The starting design was a 116-residue nanobody modelled against a mostly helical face of Microbacterium DNA gyrase subunit A.

Target sequence, possibly a single domain: MTADRKNLLTRREIVAAYVAVLDRLDEFVQICATTQGGRDQVRAAVQDAFGLTEIPSEAVLTMQMHRLSPPERQKVRDELAALDAEIERNGY

Starting nanobody: EVQLVESGGGLVQAGGSLGLSCSASGLSNDDFLMGWYRQAPGKQREFVARIGSGGSTDYADTVKGRFTISRDNAKNTVYLQMNSLKPEDTAVYYCSSLDFFLDEYWGQGTLVTVSS

Folding the sequences together gives this model.
């Protein structure tokens, strides 16, 4: 897979995962706070609950906390829309 | 300013092994996703391997079972162990990172030549 295609699709997966978590934030926090075990167990629980692949599931655990604010949530949604448009333009 | 510096490239015989490393500096935070890409002469740059800050890995099908990516988060360094090398692996290998703001960074590249 070319670097451009790989990077664009990866960015889209991560941003989509951010949107999914931000839309169900209480559930995300509850999973993180109550899952027994370490980082890998929490990541796997989040992955399962949100239907994510491994890399996006790690990304949401490291998401910057300032992204919770309403203006930042809107920026994340706008970025997802822009990524979807770029993917369509490139035929990916 | 963010800088990625690759090292470890060189000439190796087919069937041999070579280890690459990439150090990241100038980051305000640890890199989220680090990886390796390669560009052979006359070809587009292609994905090789990547690793997340939590250790999740992803490999191109052409390198699975032969290449191993690892990272040291304390040093912001990523490693690529390349075993069972083939002439088709000859390329400039580029380190790449994606930070927590989803900004991308690229190294200058290191040449790997695999002779038959």
């Amino acid at each position: 897979m070319t670097a451009d295609r790989k990077n664009l699709l990866t960015r889209r997966e991560i941003v989509a995962a951010y949107v999914a978590v931000l839309d169900r934030l209480d559930e995300f926090v509850q999973i993180c706070a109550t899952t027994q075990g370490g980082r890998d167990q929490v990541r796997a629980a989040v992955q399962d609950a949100f239907g994510l692949t491994e890399i996006p599931s790690e990304a949401v655990l490291t998401m910057q906390m300032h992204r919770l604010s309403p203006p930042e949530r809107q920026k994340v949604r706008d970025e997802l829309a822009a990524l979807d448009a770029e993917i369509e333009r490139n035929g990916y | 300013e963010v800088q990625l510096v690759e090292s470890g490239g060189g000439l190796v015989q087919a069937g041999g092994s070579l280890g690459l490393s990439c150090s990241a500096s100038g980051l305000s935070n640890d890199d989220f996703l680090m990886g390796w890409y390669r560009q052979a002469p006359g070809k587009q740059r292609e994905f090789v391997a990547r690793i997340g800050s939590g250790g999740s890995t992803d490999y191109a099908d052409t390198v699975k079972g032969r290449f191993t990516i690892s990272r040291d988060n304390a040093k912001n360094t990523v490693y690529l162990q390349m075993n069972s090398l083939k002439p088709e692996d000859t390329a400039v290998y580029y380190c790449s990172s994606l930070d927590f703001f989803l900004d991308e960074y690229w190294g200058q590249g290191t040449l790997v030549t695999v002779s038959s």

Numbering is sequential along each chain. The binder's framework held the target's N-terminus, CDR1 rested on target Ile55 and its neighbours, CDR2 reached target Lys6 and Glu58, and CDR3 lay against target Arg11, Ile14, Thr62 and Gln64. All structures and shifts in binding were computed, and none was checked by experiment.

## Candidate 1

Together, F101M and L102Y were predicted to be harmless, with no gain. Binder residue 101 traded target Gln64 for Val76 and Glu79, while Tyr102 only grazed target Arg11. A new salt bridge from binder Glu104 to Arg11 may have offset lost packing. The start remained the working design.

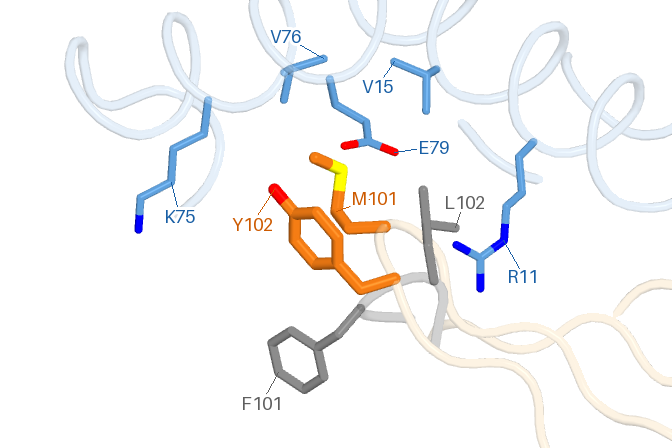
F101M and L102Y (old side chains gray, overlaid on the new pose; new ones orange) near target Arg11, Val76 and Glu79 (blue). Throughout, dashed lines are the polar contacts of just the one model drawn; the discussion ignores those that don't recur across predictions.

## Candidate 2

D58T was predicted to be very harmful. Binder Asp58 had formed a salt bridge with target Lys6, which neutral threonine cannot do. That loss may explain why no reliable binding position emerged.

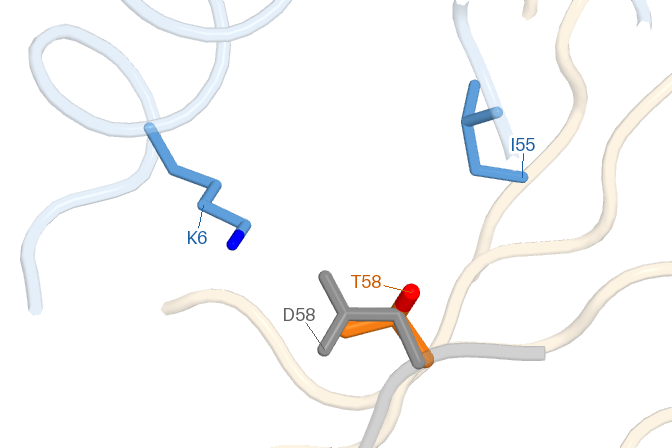
D58T beside target Lys6 and Ile55.

## Candidate 3

The prediction for G52M with L98V was harmful. Methionine settled against target Ile55, Glu58 and Ala59, but binder Phe32 lost Ile55 and Glu58, suggesting competition for space. Binder Val98 found no lasting contact.

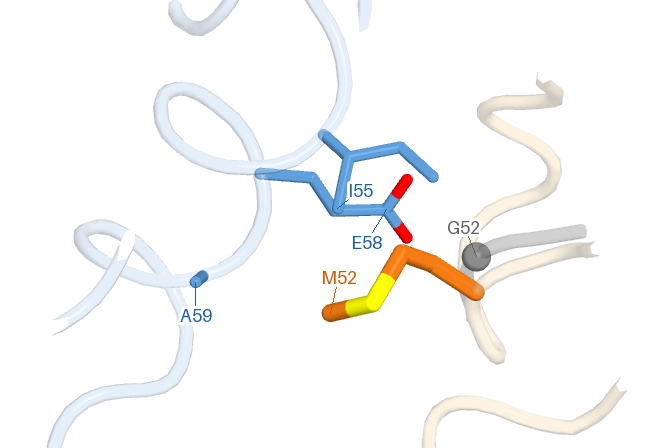
G52M with target Ile55, Glu58 and Ala59.

## Candidate 4

S53R came out as harmless in the prediction and was not kept. Binder residues 53 and 55 lost their backbone hydrogen bonds to target Glu58, so these appeared dispensable.

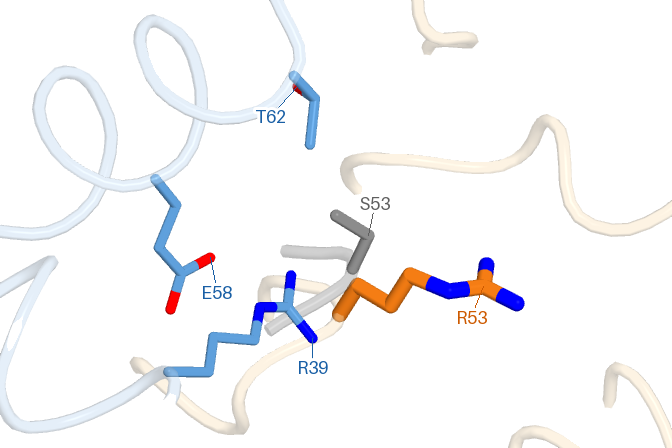
S53R near target Arg39, Glu58 and Thr62.

## Candidate 5

Combining G52T and G54D was predicted to be harmful. Binder Thr52 hydrogen-bonded to target Glu58, and Asp54 formed a salt bridge with target Arg39. However, the new carboxylate also sat near Glu58, and repulsion may have outweighed those gains.

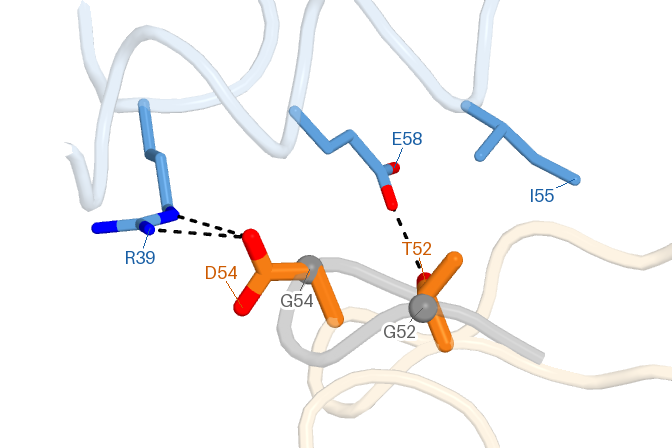
G52T and G54D with target Arg39, Ile55 and Glu58.

## Candidate 6

L33R plus L98Y was predicted to be strongly harmful, and the binder could not be placed with confidence. Binder Leu33 had rested on target Ile55, plausibly a poor neighbour for a charge, though the bulkier tyrosine could also have contributed.

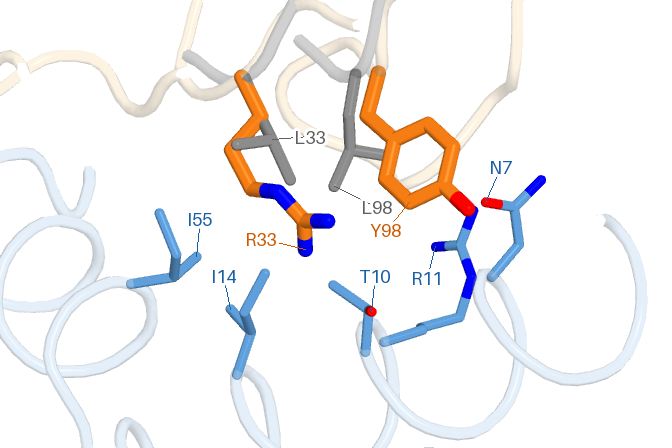
L33R and L98Y, overlaid on the earlier pose, near target Arg11, Ile14 and Ile55.

## Candidate 7

On its own, L33N was predicted to be harmful. Asparagine gave up the packing on target Ile55, and neighbouring binder Phe32 lost much of its own. A polar side chain seemed ill suited to this hydrophobic patch.

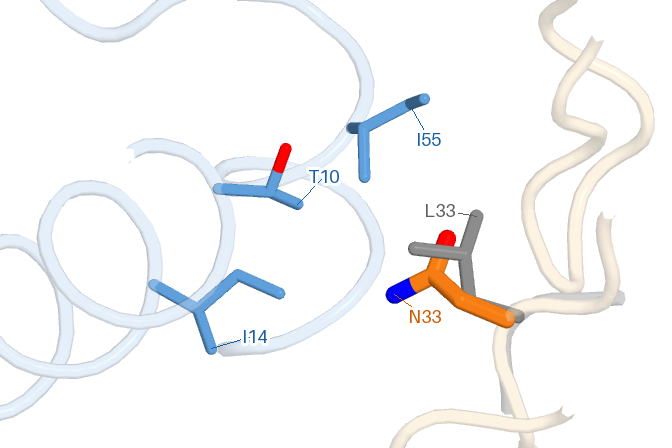
L33N with target Thr10, Ile14 and Ile55.

## Candidate 8

F101Y was predicted to be helpful and entered the working design. The ring still lay against target Gln64, and binder Arg50 gained packing on target Ile55. Tyrosine may suit a polar neighbour better, although no new hydrogen bond appeared.

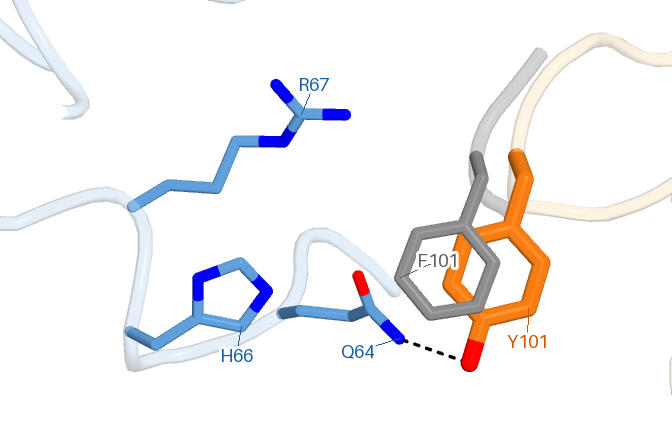
F101Y beside target Gln64, His66 and Arg67.

## Candidate 9

S56K and F100T had a harmless predicted effect and were left behind. Binder Lys56 stayed on target Glu54 while CDR2 shed hydrogen bonds to target Glu58. Threonine touched target Thr62, as phenylalanine had.

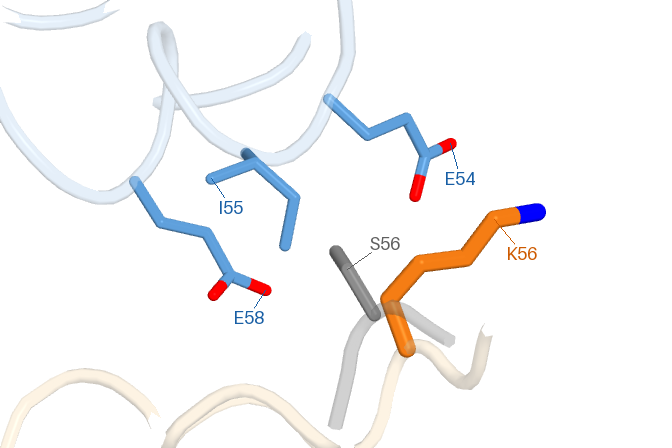
S56K near target Glu54, Ile55 and Glu58.

## Candidate 10

Pairing R50Y with L102K was predicted to be harmful. Binder residue 50 switched its hydrogen bond from target Thr10 to Asn7. Binder Lys102 gained a salt bridge with target Glu86 but lost leucine's packing on target Ile14. Either trade could have been responsible.

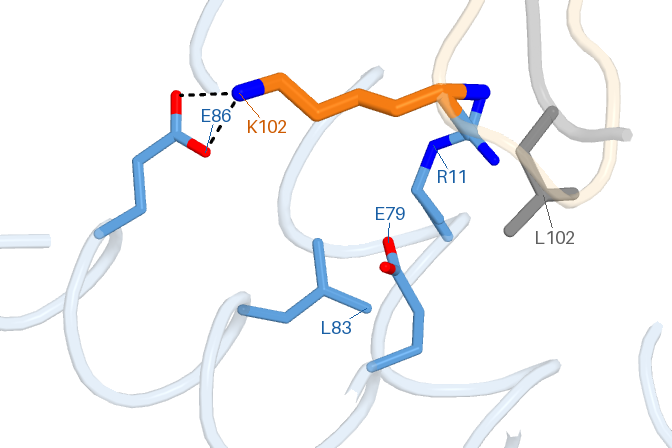
L102K, with the old binder overlaid on the new pose, near target Arg11 and Glu86.

## Candidate 11

For L33I with T57F, the predicted effect was harmful. Isoleucine still met target Ile55, phenylalanine found no stable partner, and binder Tyr101 left target Gln64. The contacts offered no clear explanation.

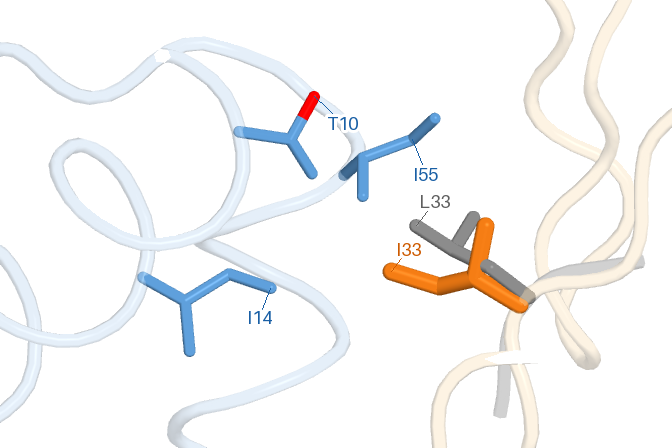
L33I with target Thr10, Ile14 and Ile55.

## Candidate 12

Y101L was predicted to be harmful. The side chain moved from target Gln64 to Arg67, while binder Phe32 lost target Ala59 and binder Leu102 lost target Ile14. The cost may have come from this wider rearrangement.

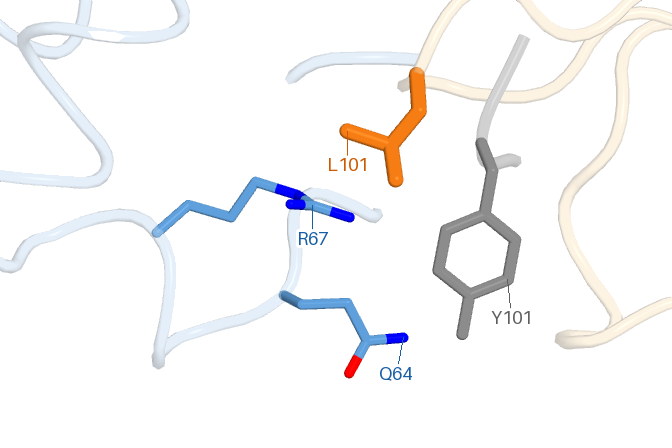
Y101L beside target Gln64 and Arg67.

## Candidate 13

F32L together with Y101L was predicted to be helpful, and both joined the working design. Since Y101L alone had hurt, F32L evidently made the difference. Binder Leu32 kept target Glu58 and Ala59 while releasing Ile14 and Ile55, and binder Leu101 now stayed on target Gln64. Perhaps the smaller residue at 32 let the loops settle more comfortably.

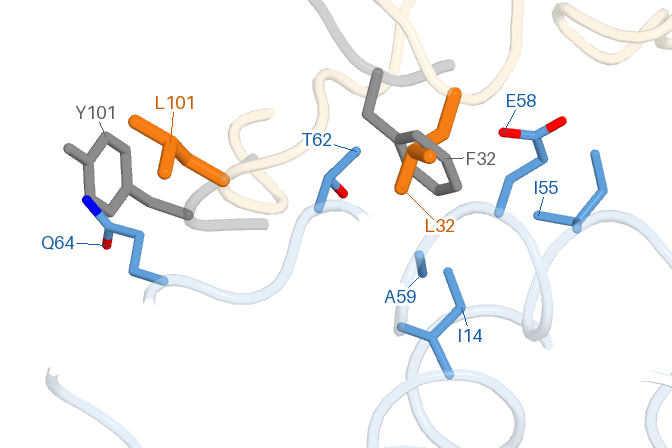
F32L and Y101L with target Ile14, Ile55, Glu58, Ala59 and Gln64.

## Candidate 14

D58K with F100L was predicted to be severely harmful, leaving no trustworthy placement. Binder Phe100 had only brushed the target, so the likelier cause was the charge reversal opposite target Lys6.

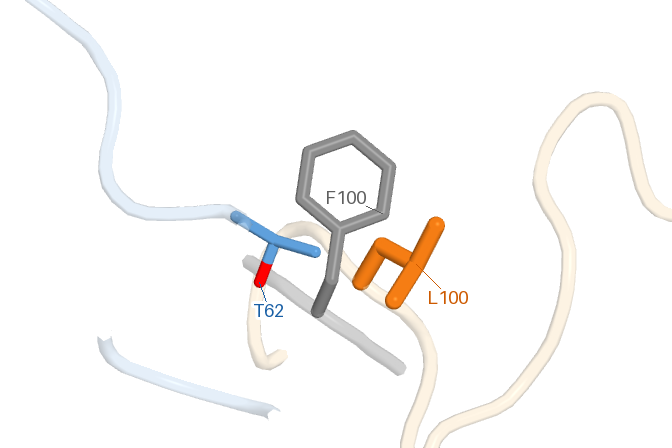
F100L, overlaid on the earlier pose, beside target Thr62.

## Candidate 15

S56F and L101Y were jointly predicted to be helpful and were carried forward. Binder Phe56 lost serine's hydrogen bond to target Glu54 but extended its packing to target Ile55. Binder Tyr101 lay on target Gln64, which gained a backbone hydrogen bond with binder Phe100. Either ring could have supplied the benefit.

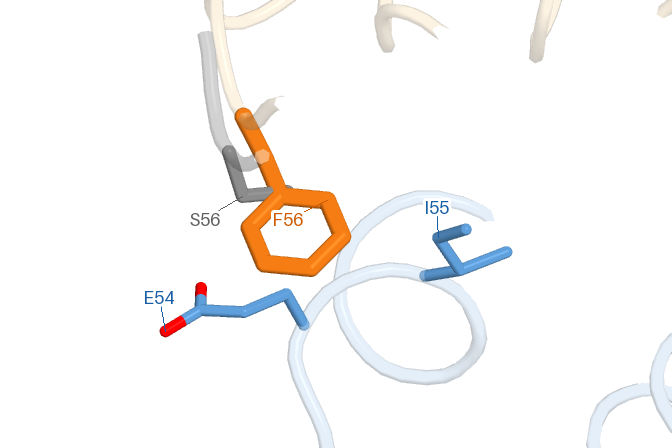
S56F with target Glu54 and Ile55.

## Candidate 16

The prediction for L33S plus R50Y was very harmful, with no dependable binding position. Binder Leu33 and Arg50 had both covered target Ile55, and the arginine had hydrogen-bonded to target Thr10, so the pair probably undermined the centre of the interface.

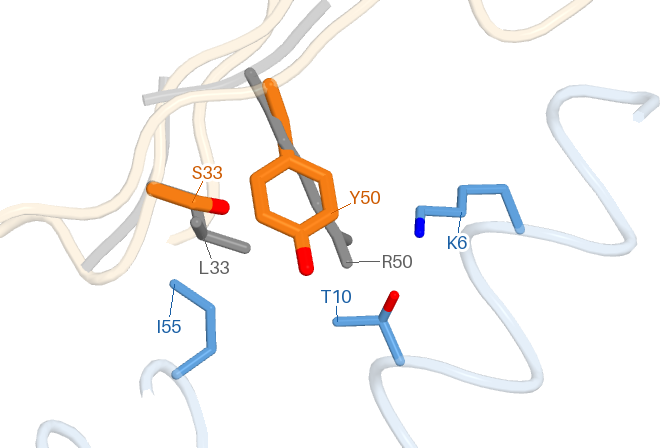
L33S and R50Y near target Lys6, Thr10 and Ile55.

## Candidate 17

R50N and F56L together were predicted to be highly harmful. The short asparagine scarcely reached target Thr10 and Ile55, and binder Leu56 left Ile55 for target Arg43 and Glu58. Uncovering Ile55 and losing the Thr10 hydrogen bond were plausible causes.

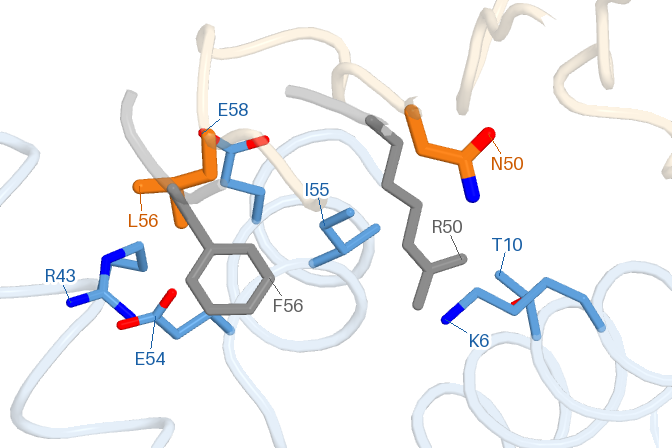
R50N and F56L with target Thr10, Arg43, Ile55 and Glu58.

## Candidate 18

Y101H with L102N had a very harmful predicted effect. Histidine barely met target Gln64, and binder Phe100 lost its hydrogen bond there. Asparagine bonded to target Glu79 but abandoned target Ile14 and Tyr18, probably a poor exchange for leucine's hydrophobic packing.

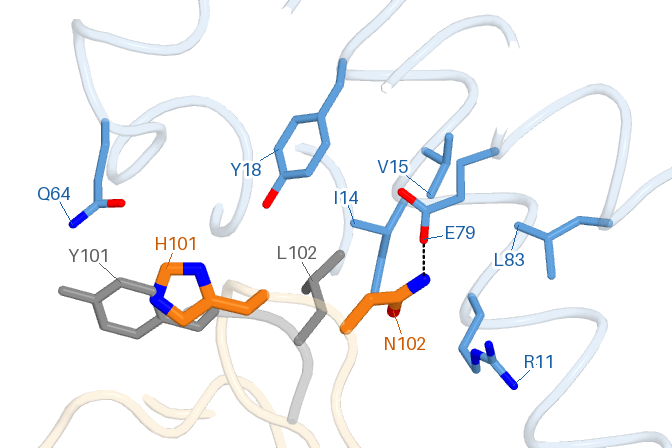
Y101H and L102N near target Ile14, Tyr18, Gln64 and Glu79.

## Candidate 19

F56R plus Y101F was predicted to be strongly harmful. Binder Arg56 formed salt bridges with target Asp40 and Glu54, but sat near the like-charged target Arg43 and left Ile55. Binder Phe101 stayed on target Gln64, though Phe100 lost its hydrogen bond there. Both changes may have contributed.

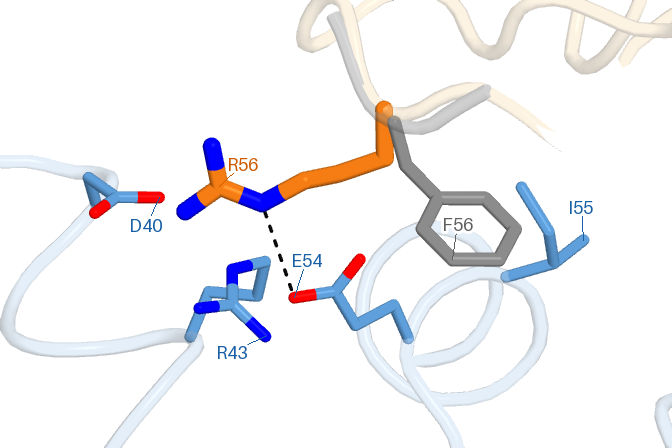
F56R with target Asp40, Arg43, Glu54 and Ile55.

## The resulting design

Candidate 15 was the best overall. It carried F32L, S56F and F101Y, had a confidently modelled interface, and was predicted to be far better than the start.

Its sequence: EVQLVESGGGLVQAGGSLGLSCSASGLSNDDLLMGWYRQAPGKQREFVARIGSGGFTDYADTVKGRFTISRDNAKNTVYLQMNSLKPEDTAVYYCSSLDFYLDEYWGQGTLVTVSS

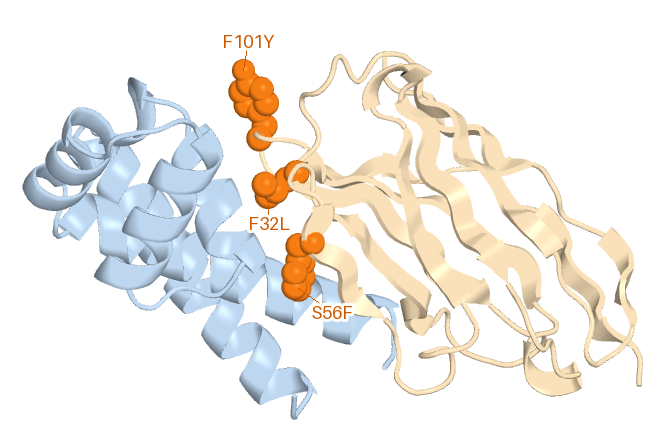
The final complex, with the target pale blue, the binder pale orange and the changed side chains as orange spheres.

The predictions favored hydrophobic cover for the target helix around Ile55 and Ala59, supplied by binder Leu32, Leu33 and Phe56. In CDR3 they favored Tyr101 against target Gln64 and Leu102 against target Ile14 and Tyr18. The preferred polar anchors were the binder's acidic Asp58 opposite target Lys6 and its long Arg50 reaching target Thr10. Binder Tyr37, Gln44, Arg45 and Phe47 held the target's N-terminal stretch but were never varied.

The predictions argued against removing the charge at binder position 58 or making position 33 polar. Less certainly, because the changes came in pairs, they disfavored replacing binder Arg50, enlarging Gly52, or putting lysine or asparagine at 102. CDR2 hydrogen bonds to target Glu58 looked expendable, and no candidate that added a salt bridge improved on the working design. Keeping the existing anchors and refining the packing around them fared best.